The target was a DUF4138 domain-containing protein from Flavobacteriaceae, and the sequence used may represent a single domain of it. Its binding site lay mostly on beta strands, where aliphatic and aromatic side chains were interspersed with polar and charged ones.

Target sequence: MLKSSFERIKTKRKKGIKIQLQKMVYNTSEVYLVIEIKNRSGIDFEIDYLNVYRTNGNNKRKASYQRLGQEVIYKHKTPETIVNGRSQRFIYVLPKFVLGDNEKLVLELKETNGSRKIIL

The starting design was a helical minibinder of 72 residues: DIIEELYKQFKSKVEDIIKNLKGLSDQEGAKKLRRKLREEKKKLKKYRKYSDEDIEKVFRLILSDFILYISQ

Backbone model:
Amino acid sequence: MLKSSFERIKTKRKKGIKIQLQKMVYNTSEVYLVIEIKNRSGIDFEIDYLNVYRTNGNNKRKASYQRLGQEVIYKHKTPETIVNGRSQRFIYVLPKFVLGDNEKLVLELKETNGSRKIIL
Amino acid sequence: DIIEELYKQFKSKVEDIIKNLKGLSDQEGAKKLRRKLREEKKKLKKYRKYSDEDIEKVFRLILSDFILYISQ
Repeated sequence: MLKSSFERIKTKRKKGIKIQLQKMVYNTSEVYLVIEIKNRSGIDFEIDYLNVYRTNGNNKRKASYQRLGQEVIYKHKTPETIVNGRSQRFIYVLPKFVLGDNEKLVLELKETNGSRKIIL
Repeated sequence: DIIEELYKQFKSKVEDIIKNLKGLSDQEGAKKLRRKLREEKKKLKKYRKYSDEDIEKVFRLILSDFILYISQ
């Protein structure tokens, strides 16, 4: 059975950029993340990276805070640039993981040659 | 490109599945598609004409297209 598992949409808006994790779909040993990025910032957004992490919470100032990178094994329809006024929905496929009670999934989006960084 | 050729070979099967899924719930459609893809993946791996990696890439492509389609 294909699990439609995470019903909660995570959204972050910063300086005219919106990034949204819309759905997580489990299939055997993999999870498919449905991601959308919308650009209303007034300038084009060139993606340097979009990384996926598991963290042991959200307090980056704690000495025990850790962030473990997750492998992205397949990307589907990912943009290199999101033109101002446009949006793109795409898929990241990762090996299946299970979040511990104190773990969170974090997406980090970074602009090429710029300072814009959005953490979801 | 091996991935594109494999996708074309299964395109009519994928299109038929998607067309039949449009009137179904996401869970029912996803279950039917996943079962069909699993069956076809098994056949391809047993046949050994293509690498496991290429087969997995094609099925990730197919499933990703389907997930985007039903998420609209």

All the complexes described here were modeled, and every binding outcome was predicted from them rather than measured.

At the start, most of the interface came from the binder's third helix, which lay across target residues including V25, Y32, Y74 and I91. The second helix reached the target's N-terminal M1 and L2. Each variant was made from, and compared with, the best design up to that point, called the working design.

## Variant 1: R35K and L61M

The replacements R35K and L61M were predicted to strengthen binding. Binder position 35, in the second helix, had no persistent target contact as either arginine or lysine. In the third helix, the more flexible methionine rested against target Y74 as leucine had, while binder D65 gained a salt bridge to target K77. Neither replacement could be credited alone, and both entered the working design.

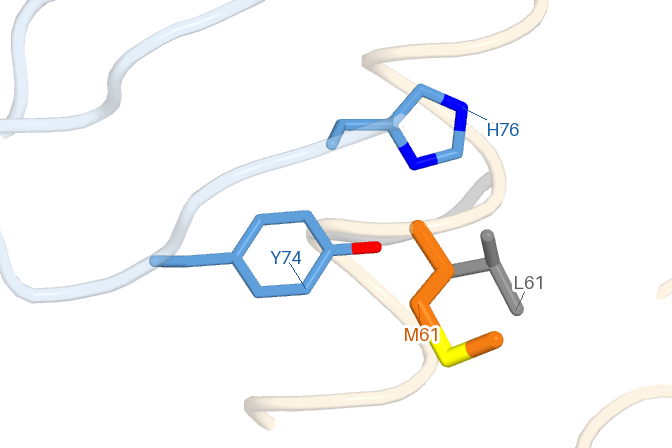
L61M beside target Y74 and H76, with the old side chain in gray, the new one in orange and target residues in blue. In every panel, a dashed line is a polar contact in that particular model; some don't hold up in repeat predictions, and the text doesn't count them.

## Variant 2: R34F and L68Q

Combining R34F with L68Q was computed to be unfavorable. Binder position 34, in the second helix, touched target L2 before and after. L68, late in the third helix, had nestled against target R89, F90 and I91, whereas glutamine offered only a hydrogen bond to the R89 backbone. That bond may have been a poor exchange for nonpolar burial.

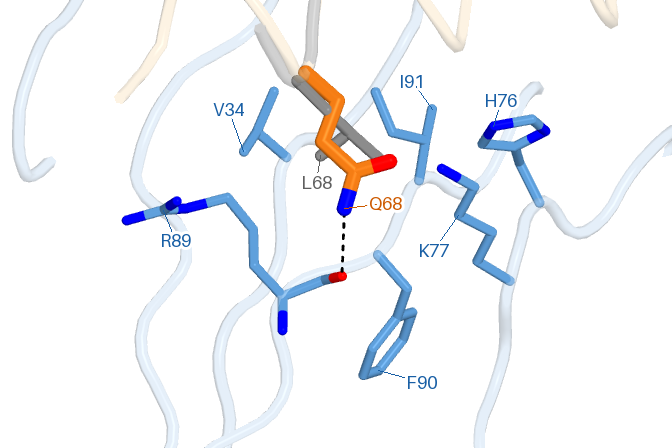
L68Q near target R89, F90 and I91.

## Variant 3: R34K and R60E

With R34K and R60E, predicted binding was reduced. Binder K34 exchanged contact with target L2 for contact with M1 and a hydrogen bond to N27. In the third helix, R60 had formed a salt bridge with target E30, so glutamate put negative charge beside negative charge. The repulsion probably outweighed its new hydrogen bond to target Y32.

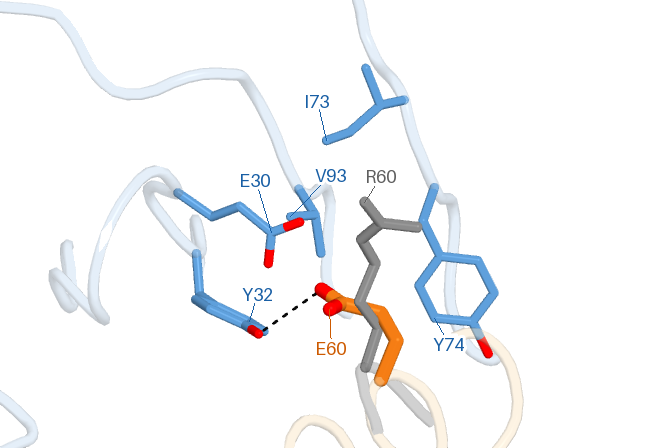
R60E among target E30, Y32, Y74 and V93.

## Variant 4: L63H and L68P

The variant carrying L63H and L68P was far inferior by the score. Binder L63 had lain against target N27 and Y32, and L68 against R89, F90 and I91. The altered binder could not be placed reliably, leaving its contacts unknown. Histidine is more polar than leucine, and proline lacks the backbone NH that helps hold a helix together, so either could have contributed.

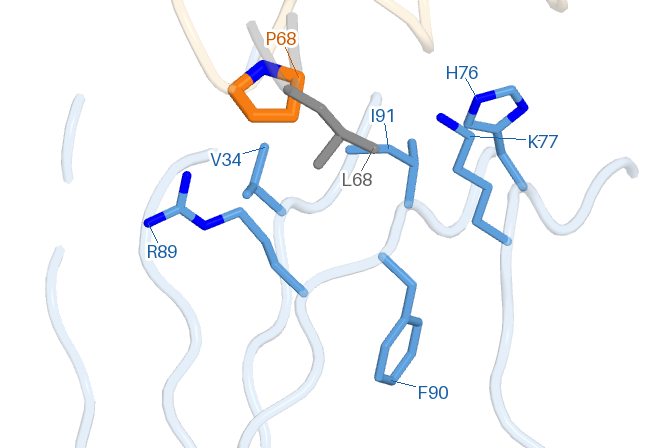
L68P with target R89, F90 and I91.

## Variant 5: Q27F and R60E

The predicted effect of Q27F with R60E was strongly negative. Binder Q27, in the second helix, had made no lasting contact, while phenylalanine reached target M1, L2 and K3. E60 again replaced the salt bridge to target E30 with a like-charge pairing, and binder L63 lost touch with target N27. The charge reversal, shared with variant 3, was the likelier cause.

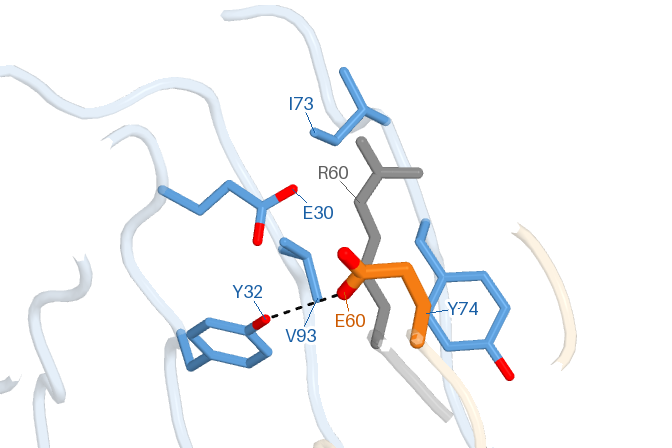
R60E beside target E30, Y32 and Y74.

## Variant 6: Q27F and R38M

When Q27F was paired with R38M, predicted binding improved. This time F27 found no regular partner, and M38, also in the second helix, only grazed target N27 and T28, where arginine had made no stable contact. Binder R34 gained a hydrogen bond to target N27, and binder F59 settled against the same residue. The benefit may thus have been indirect, and it came despite binder E56 nearing the like-charged target E30. Both replacements were carried forward.

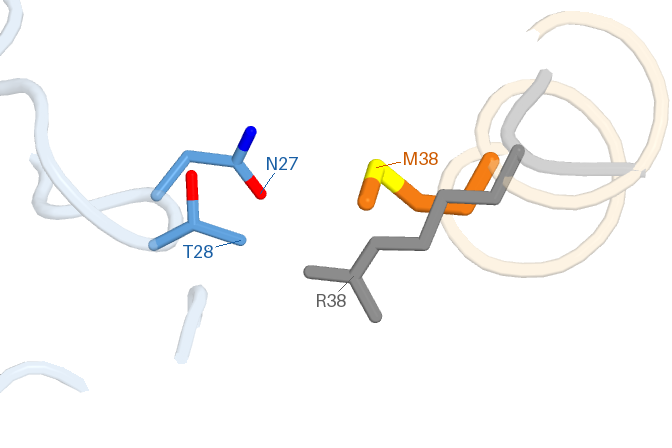
R38M near target N27 and T28.

## Variant 7: M38D and I67L

Together, M38D and I67L were predicted to weaken binding. Aspartate gave up methionine's light contact with target N27 and T28. In the third helix, I67 had fitted among target V25, Y32 and I91, but leucine no longer reached I91. Because leucine and isoleucine are isomers, any cost at that position probably arose from shape.

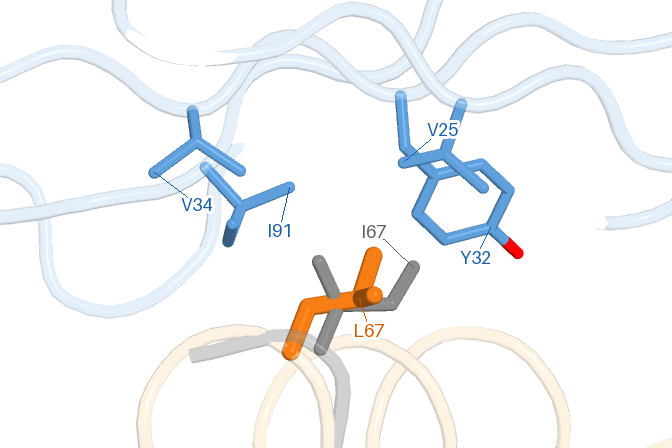
I67L among target V25, Y32, V34 and I91.

## Variant 8: I67V and Q72E

I67V and Q72E were computed to be highly unfavorable as a pair. Valine, one carbon smaller than isoleucine, stayed against target V25 and I91 but lost Y32, and binder F59 came away from target N27. The binder's last residue, at position 72, merely brushed target R89 in either form. Poorer filling of the hydrophobic patch seemed the more plausible explanation, although the added charge was not tested separately.

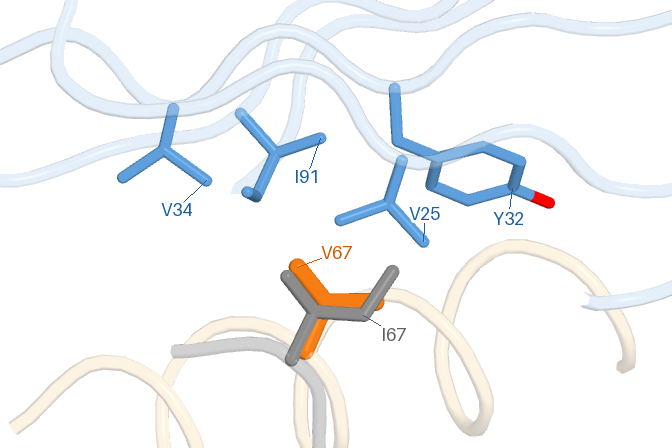
I67V with target V25, Y32 and I91.

## Variant 9: F59L and Q72S

Introducing F59L and Q72S gave a design that was inferior by the score. In the third helix, F59 had leaned on target N27, which the smaller leucine failed to do. Binder L63 also lost N27, although A30 gained contact with target L2. Serine at position 72 remained as marginal to target R89 as glutamine had been, suggesting that the losses around N27 mattered more.

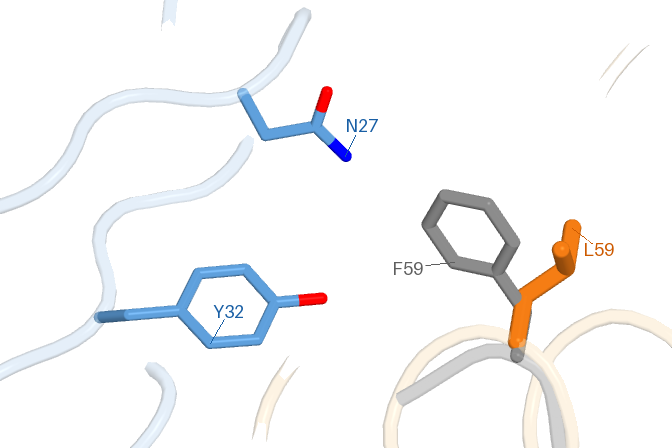
F59L beside target N27 and Y32.

## Variant 10: L63E and L68Q

L63E with L68Q sharply reduced predicted binding. Binder E63 still met target Y32 but no longer N27, which also lost its contacts with binder R34 and F59. As in variant 2, Q68 traded close contact with target R89, F90 and I91 for a hydrogen bond to the R89 backbone. Polar groups are costly to remove from water, which probably made them poor substitutes for these leucines.

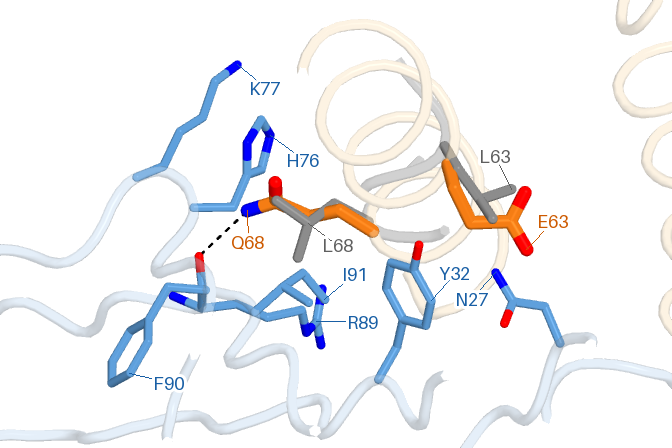
L63E and L68Q with target N27, Y32, R89, F90 and I91.

## Variant 11: R60K and Q72A

For R60K and Q72A, the predicted effect was negative. Binder K60 preserved the salt bridge to target E30 and the contact with Y74, and also reached I73 and V93. A72, like glutamine, only skimmed target R89. These contacts did not explain the decline. Arginine's broad, flat charged group may suit the site better, but its role was not isolated.

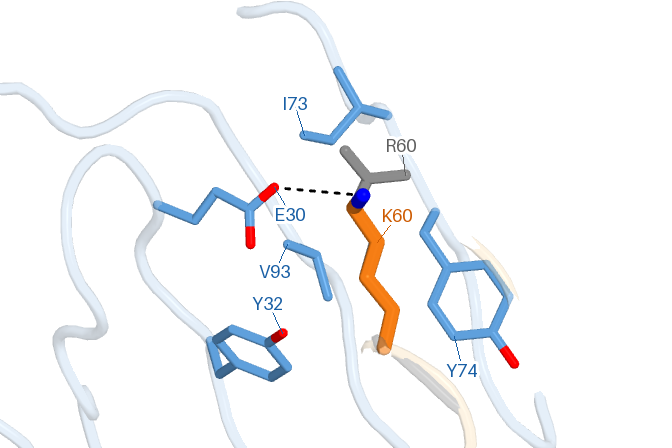
R60K among target E30, I73, Y74 and V93.

## Variant 12: R60M and I67T

R60M and I67T were predicted to weaken binding greatly. Modeling gave no dependable arrangement of the complex, so only the old contacts offered clues. Methionine could not reproduce the salt bridge from binder R60 to target E30, and threonine brought a small, polar side chain to the position that had covered target V25, Y32 and I91.

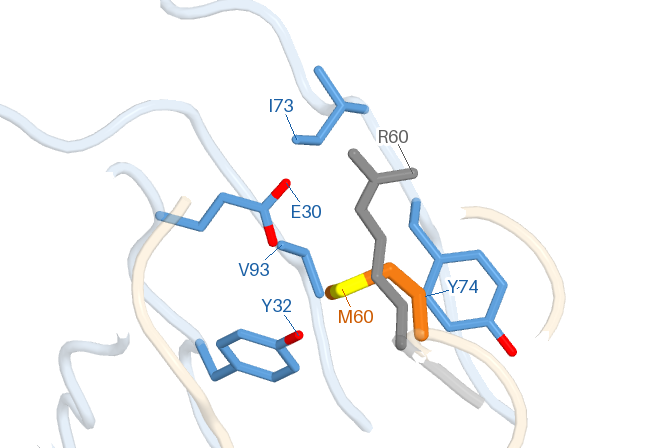
R60M near target E30, Y32 and Y74, with the variant superimposed on the earlier design's pose.

## Variant 13: S64A and I67Q

The combination of S64A and I67Q was markedly inferior by the score. In the third helix, S64 had touched target H76 and I91, whereas alanine touched Y74 and H76. Q67 kept target V25 and Y32 but likewise lost I91. Elsewhere, binder K13 gained a salt bridge to target E30, while R34 lost its contacts with target M1, L2 and N27. Placing an amide on a nonpolar surface and withdrawing from I91 probably both hurt.

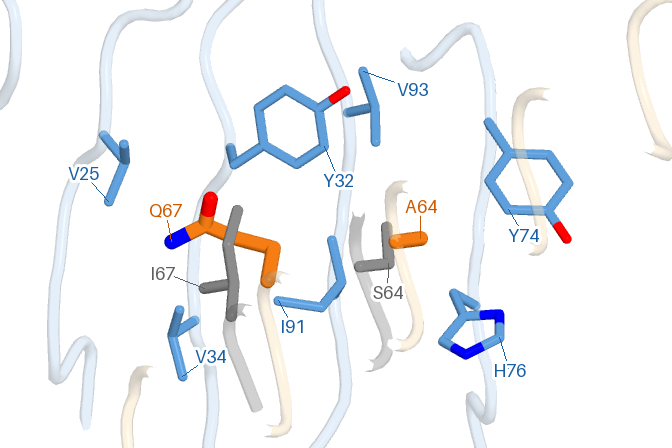
S64A and I67Q with target V25, Y32, Y74, H76 and I91.

## Variant 14: F27Q and D65E

F27Q, which restored the starting residue, and D65E were together computed to be favorable. Where F27 had lacked a consistent partner, Q27 lay against target V25 and Y26 and hydrogen-bonded to the Y26 backbone. Binder D26 gained a salt bridge to target K23, and the A30 backbone bonded to target N27.

In exchange, binder R34 lost target M1, L2 and its hydrogen bond to N27. In the third helix, E65 simply rested on target H76, without aspartate's hydrogen bond to H76 or salt bridge to K77. The new second-helix contacts plausibly outweighed these losses, though Q27 had not made them earlier and could not take sole credit. Both replacements joined the working design.

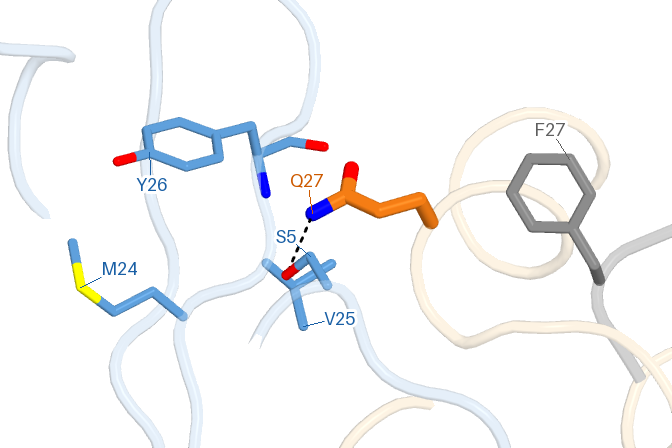
F27Q beside target M24, V25 and Y26, with the old binder superimposed on the new pose.

## Variant 15: Q27S and L68Y

After Q27S and L68Y, predicted binding was much reduced. The shorter serine lost glutamine's hold on target V25 and Y26. Tyrosine kept target R89 and I91 and reached H76 and K77, but lost F90. Binder S64 and I67 both parted from target I91, suggesting that the bulky ring disturbed the fit of its neighbors.

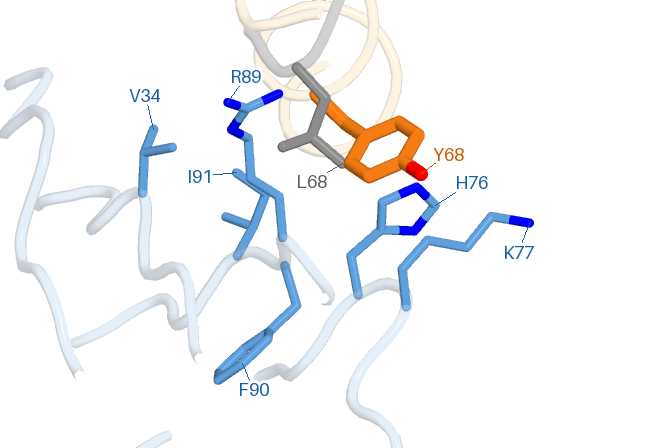
L68Y among target H76, K77, R89, F90 and I91.

## Variant 16: A30T and L63K

A30T and L63K had a large negative predicted effect. Binder T30 touched target L2 in place of alanine's backbone hydrogen bond to N27. The bonds from binder D26 to target K23 and from Q27 to target Y26 also vanished. K63 kept leucine's contact with target Y32 and hydrogen-bonded to N27, but partly burying its charge may have added to the cost of loosening the second helix.

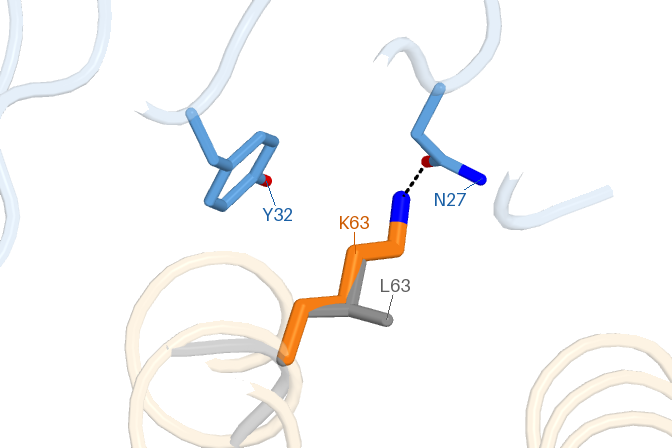
L63K beside target N27 and Y32.

## Variant 17: K22L and A30Q

K22L with A30Q was predicted to weaken binding substantially. Binder position 22, in the first helix, had no sustained target contact either way. Q30 lost the backbone bond to target N27 and only just reached S4. The binder shifted, again breaking the links from D26 and Q27 to target K23 and Y26. Taken with variant 16, this suggested that the second helix needed a small residue at position 30 to sit close.

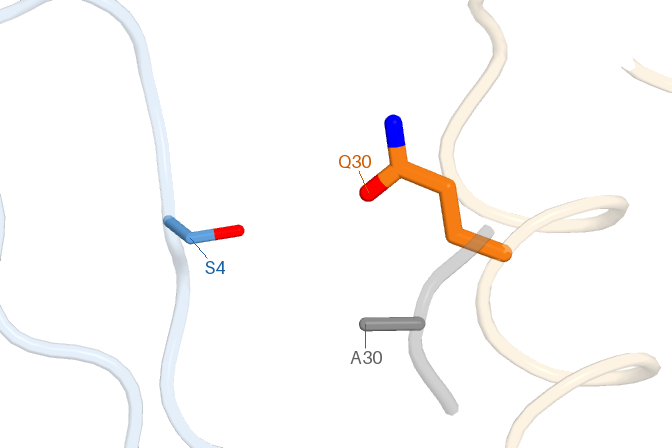
A30Q near target S4, with the old binder superimposed on the new pose.

## The final design

The best design overall was variant 14, which was far superior to the start by the score and had a confidently modeled interface. It differed from the start by R35K, R38M, L61M and D65E.

Final sequence: DIIEELYKQFKSKVEDIIKNLKGLSDQEGAKKLRKKLMEEKKKLKKYRKYSDEDIEKVFRMILSEFILYISQ

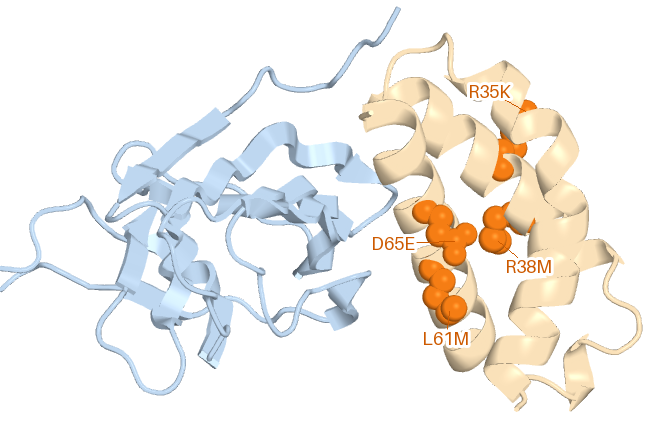
The whole final complex, with the target in pale blue, the binder in pale orange and side chains that differ from the start as orange spheres.

## What the target favored

Because replacements came in pairs, the preferences of individual positions remained inferences. The predictions favored a hydrophobic face on the binder's third helix: leucine at 63 against target Y32, isoleucine at 67 among V25, Y32 and I91, and leucine at 68 against R89, F90 and I91. Beside this face, they favored arginine at binder position 60, paired with target E30 and lying along Y74. Binder M61, S64 and E65 extended the contact over target Y74 and H76, and binder S71 hydrogen-bonded to target K23 and R89.

On the second helix, the favored arrangement had aspartate at 26 for target K23, glutamine at 27 for the Y26 backbone and a small alanine at 30 beside N27, with binder R34 resting on target N27 and T28.

The predictions argued against variants that replaced the binder's arginine at 60, enlarged position 30, changed the shape of 67, put tyrosine or proline at 68, or brought polar or charged side chains into 63, 67 or 68.